Biochemist: The target is a Bacillus MmcQ/YjbR family DNA-binding protein: MNLVGKYSWLVDSIHSYKGAVCEWKAEWEADRFLIANKMFGMLGHNKEGEEIITLKCRPDQNEEYQNMYSHITPGYYMNKTHWISIQLEHSDAPKEFILSCLKDSYDLVYKALPKKVKIEIEKYPVNDE

The starting binder is a nanobody, numbered sequentially along its chain: QVQLVESGGGLVQAGGSLRLSCAVSGRNFGAYSMGWFRQAPGKEREFVAGIEAYLGGTYVADSAKGRFTISRDNAKNSVYLQMDSLKPEDTALYYCAADAAWNLGGRTMTNEASYWGQGTQVTVSS

In silico complex, binder last:
Amino acid sequence: MNLVGKYSWLVDSIHSYKGAVCEWKAEWEADRFLIANKMFGMLGHNKEGEEIITLKCRPDQNEEYQNMYSHITPGYYMNKTHWISIQLEHSDAPKEFILSCLKDSYDLVYKALPKKVKIEIEKYPVNDE
Amino acid sequence: QVQLVESGGGLVQAGGSLRLSCAVSGRNFGAYSMGWFRQAPGKEREFVAGIEAYLGGTYVADSAKGRFTISRDNAKNSVYLQMDSLKPEDTALYYCAADAAWNLGGRTMTNEASYWGQGTQVTVSS
Repeated sequence: MNLVGKYSWLVDSIHSYKGAVCEWKAEWEADRFLIANKMFGMLGHNKEGEEIITLKCRPDQNEEYQNMYSHITPGYYMNKTHWISIQLEHSDAPKEFILSCLKDSYDLVYKALPKKVKIEIEKYPVNDE
Repeated sequence: QVQLVESGGGLVQAGGSLRLSCAVSGRNFGAYSMGWFRQAPGKEREFVAGIEAYLGGTYVADSAKGRFTISRDNAKNSVYLQMDSLKPEDTALYYCAADAAWNLGGRTMTNEASYWGQGTQVTVSS
């Protein structure tokens, strides 16, 4: 089963985020969540084969989240200060917490975009579905 | 899924012009950087021109600079390649490509785009 199908609740959530897309990257064997060509999430496997979602976060939250949940670790294959990875199968992190991290990751990446890019993104409607 | 359909190819005399179109289906057309590639028989596919998502920054390969112009129309979900001053060496199968992760400002587009059209043939006679 591909991860996009198994974890459709992650993918469906980003459809409400303006400009967000999910795209497969064969070299990483992972699905990337992207806004304006910038990644805000990566759905894949770590070196041990565990199913993870890797998300951007603030450095102070990074350490806090890792202390709160054993299934949250420094970002796999990413800058360890600004990214976390969350194990998805049998995770001790609740689904609603993971979704809040996903939204926060999108917001962090979106906020860092050039003002002109944000203006262009806001011209496109999103479905409320 | 994004689907790409090229049109506008054909036979033209050297020095002539053609306009290629790429109709893009799927959601979030604006989120994709778009490119045109071409492949002549027996050669590798090569980048011709690209246009970035949102801001629309454009890049044209040296072989086509000054002669080809890429543009996009977000209202029509379409990308265009205007080809002027055509030469016989421009003869090739032209592909439209789309990718949500290409950053044209920092690097050229590669042959590893997420989505490709079927191609439209351009033939330039001397």

Structural biologist: All structures and outcomes here are computed predictions, untested by experiment.

Biochemist: The first change is L55I in CDR2, where the leucine rests against the target's helical K116 and V117. Is the variant predicted to be less sticky toward the target?

Structural biologist: Yes, less sticky, and it has no reliable placement. Isoleucine branches closer to the backbone, which may fit less comfortably in this design. L55 stays.

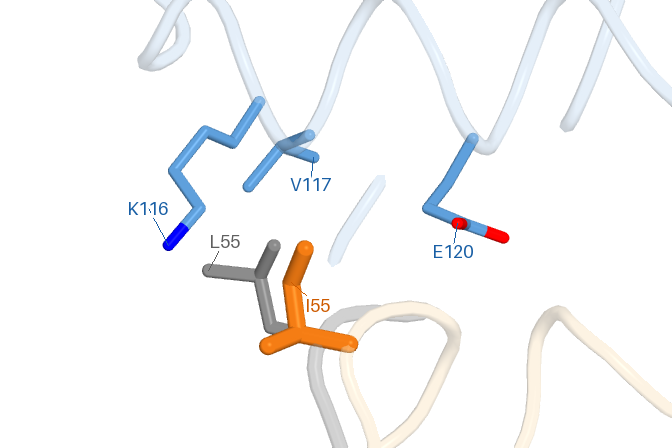
Binder change L55I, with the old side chain gray, the new one orange, and target residues K116, V117 and E120 blue. Each close-up shows one of several predicted models, with close polar atoms joined by dashes; the text counts only contacts that most of the models share.

Biochemist: In CDR1, A31 only grazes the target's G19, V21 and N37. Is A31M predicted to be favourable or unfavourable for binding?

Structural biologist: Favourable. Methionine lies against the target's G19 and V21, and the binder's R27 gains packing and a hydrogen bond to the backbone of target E129. The longer nonpolar side chain may fill spare room in this setting. A31M is carried forward.

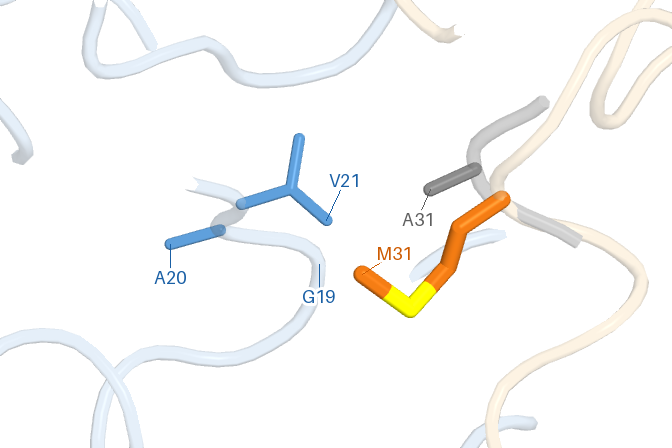
A31M beside target residues G19, A20 and V21.

Biochemist: Next come E112Y and S114K in CDR3. E112 sits near the target's like-charged E27, and S114 hydrogen-bonds to its E23. True or false: this variant and the best design so far are predicted to bind about equally?

Structural biologist: False; the variant is predicted to bind far worse, with no dependable pose. Removing a repulsion and offering lysine to a glutamate sound helpful, but the added bulk or lost serine bond may outweigh that. Neither change is kept.

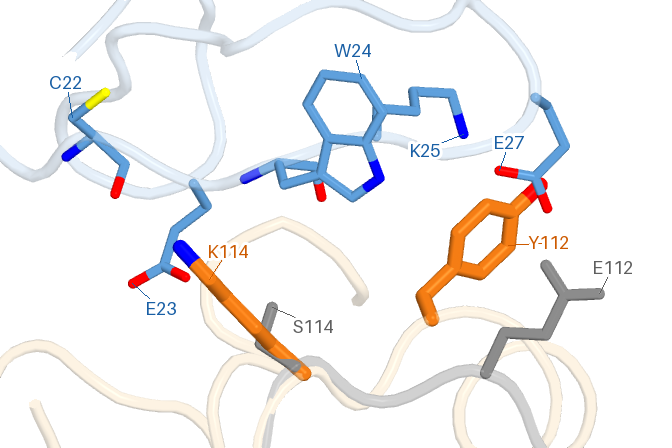
E112Y and S114K laid onto the earlier design's pose, near target E23, W24 and E27.

Biochemist: Y32, in CDR1, contacts the target's V21 and hydrogen-bonds to its E23, while L55 meets its K116 and V117. Where does Y32R with L55H stand in predicted binding?

Structural biologist: Far behind the best design so far, and its position is uncertain. Both changes put more polar groups against nonpolar surface, a plausible cost, though their shares can't be separated. Both are dropped.

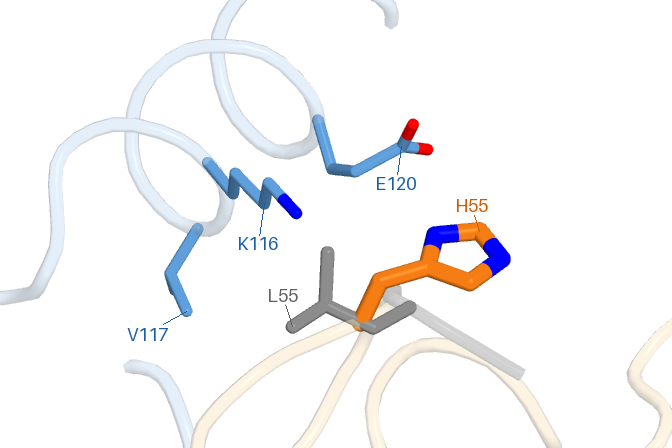
L55H beside target K116, V117 and E120.

Biochemist: Consider A100G with Y115R in CDR3. A100 lightly brushes the target's V21, E23, L34 and N37, and Y115 both leans on and hydrogen-bonds to its E23. Does predicted stickiness fall?

Structural biologist: Yes, sharply, and no convincing complex emerges. Glycine may loosen the loop, and arginine may be a poor substitute for the ring despite complementing the glutamate's charge. The pair is discarded.

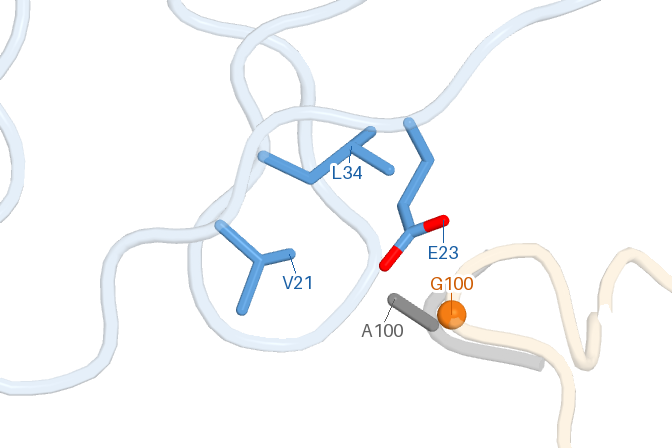
A100G laid onto the earlier design's pose, with target V21, E23 and L34.

Biochemist: Now Y32R comes with Y54M. Y32 touches the target's V21 and E23, and Y54, in CDR2, nestles among its A36, E120, I121 and Y124. Is the predicted effect favourable or unfavourable?

Structural biologist: Strongly unfavourable, with no trustworthy pose, so both tyrosines stay. Flexible chains probably replace the broad rings poorly. Y32R is common to two large setbacks, but never appears alone.

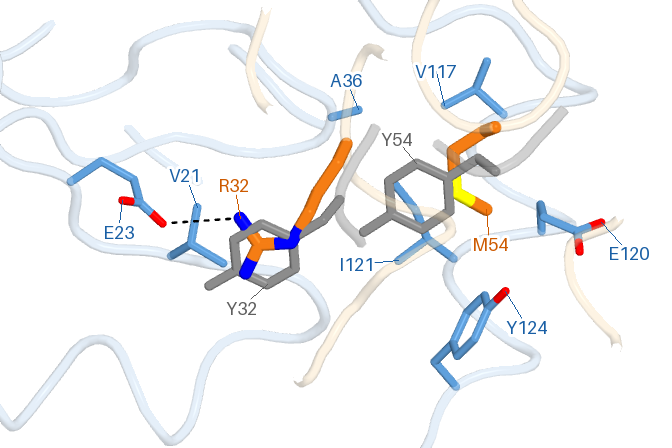
Y54M and Y32R with target V21, E23, A36, I121 and Y124.

Biochemist: Take Y54S with A101Y. Y54 occupies that same patch, and A101, in CDR3, touches the target's L34. My claim is that predicted binding stays about equal. True or false?

Structural biologist: False; it is predicted to be much worse, and the binder can't be placed with confidence. Serine could leave a gap where the ring sat, while tyrosine could crowd the target's L34. Neither is retained.

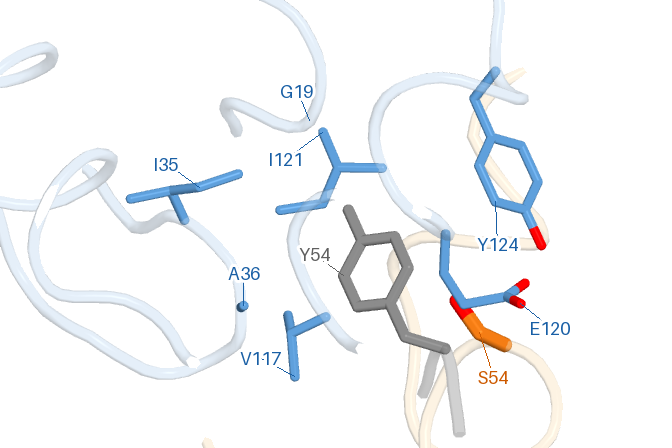
Y54S laid onto the earlier design's pose, among target A36, E120, I121 and Y124.

Biochemist: Y54F alone removes just the hydroxyl from the ring facing the target's A36, E120, I121 and Y124. Where does it stand in predicted binding?

Structural biologist: Behind the best design so far, without a reliable pose. The tyrosine shows no hydrogen bond to the target, so the contacts don't explain the loss. This variant is set aside.

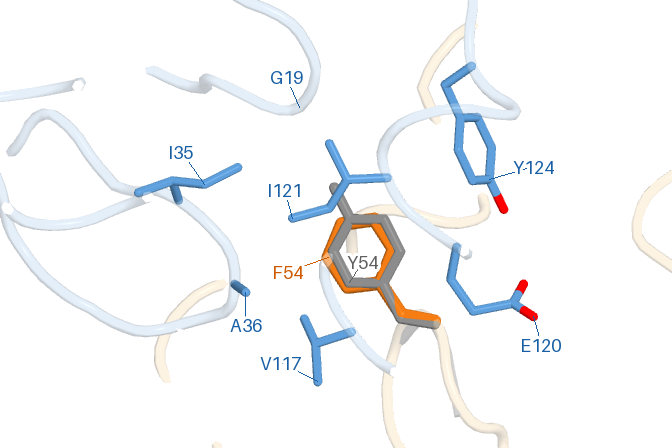
Y54F among target A36, E120, I121 and Y124.

Biochemist: Suppose Y54F, at that patch, is joined by Y32G, replacing the side chain that touches the target's V21 and E23. Is the binder expected to become less sticky?

Structural biologist: Yes, much less, and again no pose is credible. The drop is larger than with Y54F alone, suggesting that Y32 supplies useful packing or supports CDR1. Neither change is adopted.

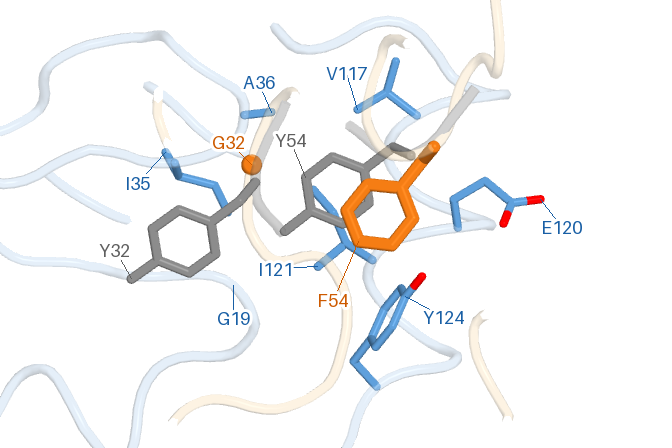
The Y54F and Y32G variant laid onto the earlier design's pose, near target A36, E120, I121 and Y124.

Biochemist: Another variant pairs Y54F, at the same site, with D99S in CDR3. D99 has no consistent target contact. Is that favourable or unfavourable for predicted binding?

Structural biologist: Favourable, and both are carried forward. F54 keeps the tyrosine's packing partners, and S99 hydrogen-bonds to the target's E23. The binder's A100 gains a backbone bond to E23 and contact with V21, and M31 reaches target Y124. Meanwhile Y32 loses its bond to E23, and R27 leaves target E129.

Since Y54F alone is a setback, D99S makes the difference here. It probably helps by replacing a negative charge near the target's glutamate with a hydrogen-bond donor.

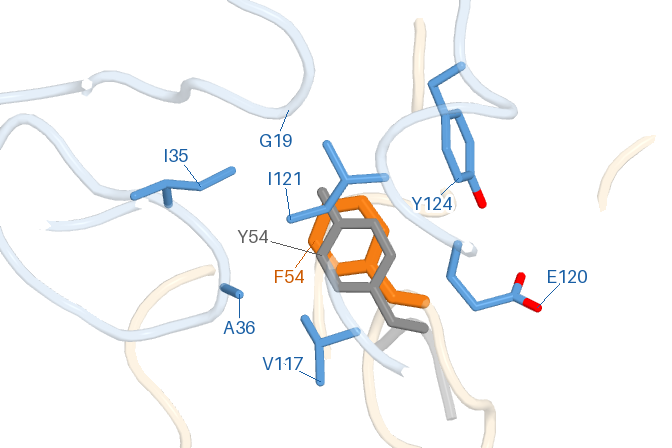
Y54F with target A36, E120, I121 and Y124.

Biochemist: Next are S99A and N103V in CDR3. S99 bonds to the target's E23, and N103 only skims its N37. True or false: predicted binding is about equal to the best design so far?

Structural biologist: False; the variant is predicted to bind worse and is dropped. A99 and V103 hardly touch the target. The binder's A101 gains a backbone bond to target E23, but A100 loses its bond to N37, S114 its bond to W24, and Y115 its contact with E23. Losing the serine hydroxyl may shift the loop, though N103V could contribute.

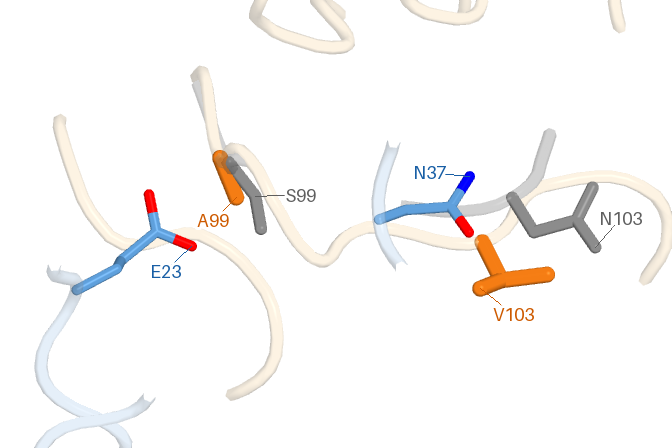
S99A and N103V with target E23 and N37.

Biochemist: L55I comes up again, with the leucine now touching the target's K116, V117 and E120. Where does this variant stand in predicted binding?

Structural biologist: About level with the best design so far, so L55 stays. Isoleucine keeps the target's K116 and V117 but loses E120. Given the earlier result, tolerance for this shape seems to depend on the rest of the interface.

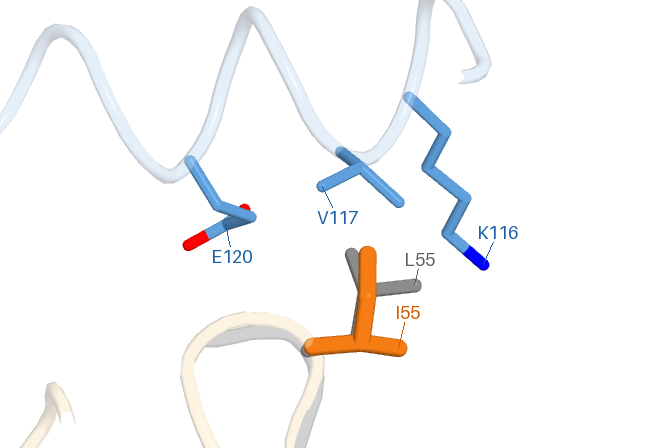
L55I against target K116, V117 and E120.

Biochemist: What about S99P with Y115F? S99 hydrogen-bonds to the target's E23, and Y115 rests against it. Does the modelled binder become less sticky?

Structural biologist: Yes, far less, with no well-defined pose. Both hydroxyls go, and proline also constrains the backbone, so CDR3 may no longer fit around that glutamate. Both changes are left behind.

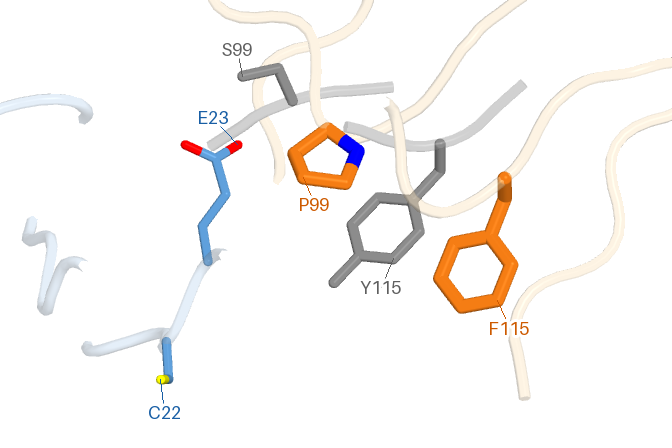
S99P and Y115F near target C22 and E23.

Biochemist: Now M31I with S114N. M31 contacts the target's G19, V21 and Y124. S114 sits against its E23 and hydrogen-bonds to both that residue and the W24 backbone. Favourable or unfavourable, as predicted?

Structural biologist: Unfavourable, so neither is kept. I31 retains the target's V21 and Y124 but loses G19. N114 keeps the packing and the W24 bond but loses the bond to E23, and the binder's Y115 also comes away from E23. Serine's short reach may suit that spot better, but the changes aren't separated.

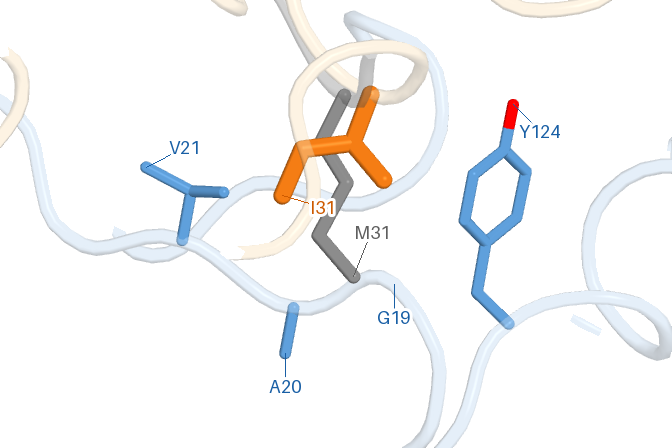
M31I beside target G19, V21 and Y124.

Biochemist: M31A restores the alanine where methionine meets the target's G19, V21 and Y124. It comes with E52Q in CDR2, where E52 makes no steady target contact. True or false: predicted binding stays about equal?

Structural biologist: False; the variant is predicted to bind better, and both changes are carried forward. A31 just grazes the target's G19 and V21, and Q52 still has no steady partner. The binder's R27 now rests on target H15, while N28 touches V21 and bonds to the A20 backbone. A100 loses contact with target V21, and Y115 with E23.

CDR1 may settle differently around alanine, or removing a negative charge may help near this glutamate-rich surface. Neither change can take sole credit, but methionine's earlier advantage evidently doesn't make it essential.

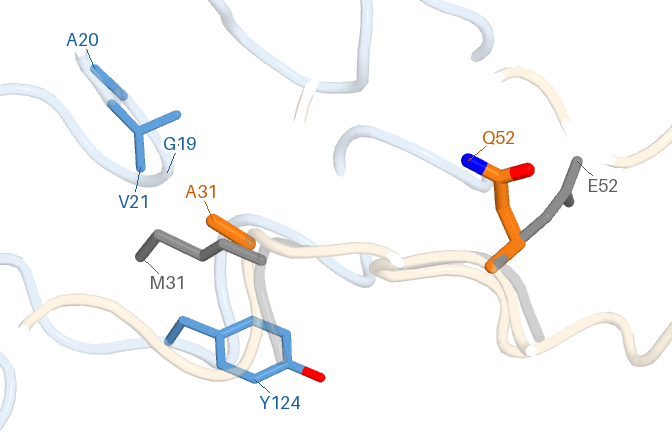
M31A and E52Q, with target G19, A20, V21 and Y124.

Biochemist: In CDR2, A53 has no steady target contact, and L55 lies against the target's K116 and V117. Where does A53G with L55I stand in predicted binding?

Structural biologist: Behind the best design so far, so neither is kept. G53 still has no steady contact, and I55 holds only the target's V117, although the binder's R27 gains target E129 and F54 gains G19. A looser loop, poorer helix packing or both could be responsible.

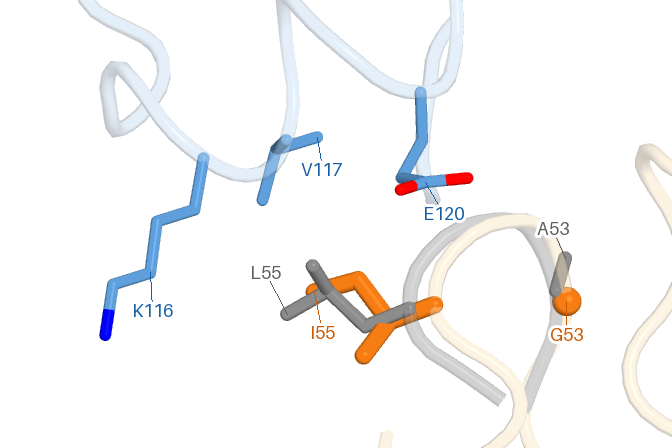
L55I and A53G, with target K116, V117 and E120.

Biochemist: Which design is best overall?

Structural biologist: The one carrying E52Q, Y54F and D99S, with position 31 back at alanine. It is predicted to bind far better than the start, with moderate confidence in its interface: QVQLVESGGGLVQAGGSLRLSCAVSGRNFGAYSMGWFRQAPGKEREFVAGIQAFLGGTYVADSAKGRFTISRDNAKNSVYLQMDSLKPEDTALYYCAASAAWNLGGRTMTNEASYWGQGTQVTVSS

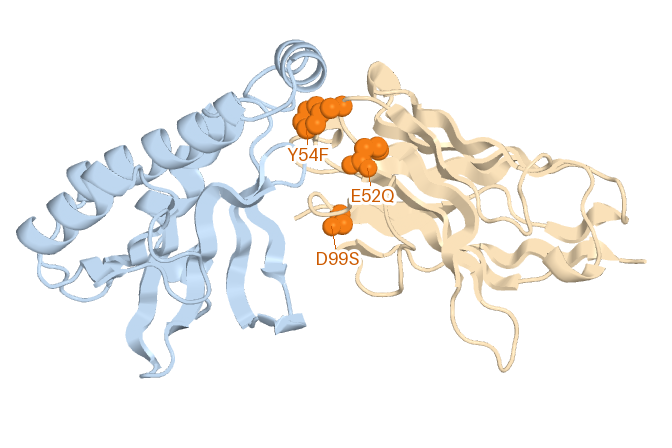
The final complex, with the target pale blue, the binder pale orange, and side chains that differ from the start as orange spheres.

Biochemist: What does this target want from a binder?

Structural biologist: The predictions favour small, neutral hydrogen-bond donors around the target's E23, supplied by the binder's S99 and S114. Beside them, compact A100 and A101 sit on the target's L34, with the A100 backbone bonding to E23 and N37.

They also favour an aromatic ring at binder position 54 against the target's A36, E120, I121 and Y124, and leucine at 55 against K116 and V117. In CDR1, Y32 and N28 cover the target's V21, N28 bonds to its A20 backbone, and R27 meets its H15. Framework N74 adds a bond to target Y124. Binder position 31 can take alanine or methionine depending on context, and glutamine at 52 belongs to the best combination.

The predictions argue against aspartate at binder position 99, losing the rings at 32 or 54, and introducing glycine or proline at the loop positions tried. Offering lysine or arginine near the target's E23 also fares poorly. Most of these warnings come from paired changes, so they apply most firmly to those combinations.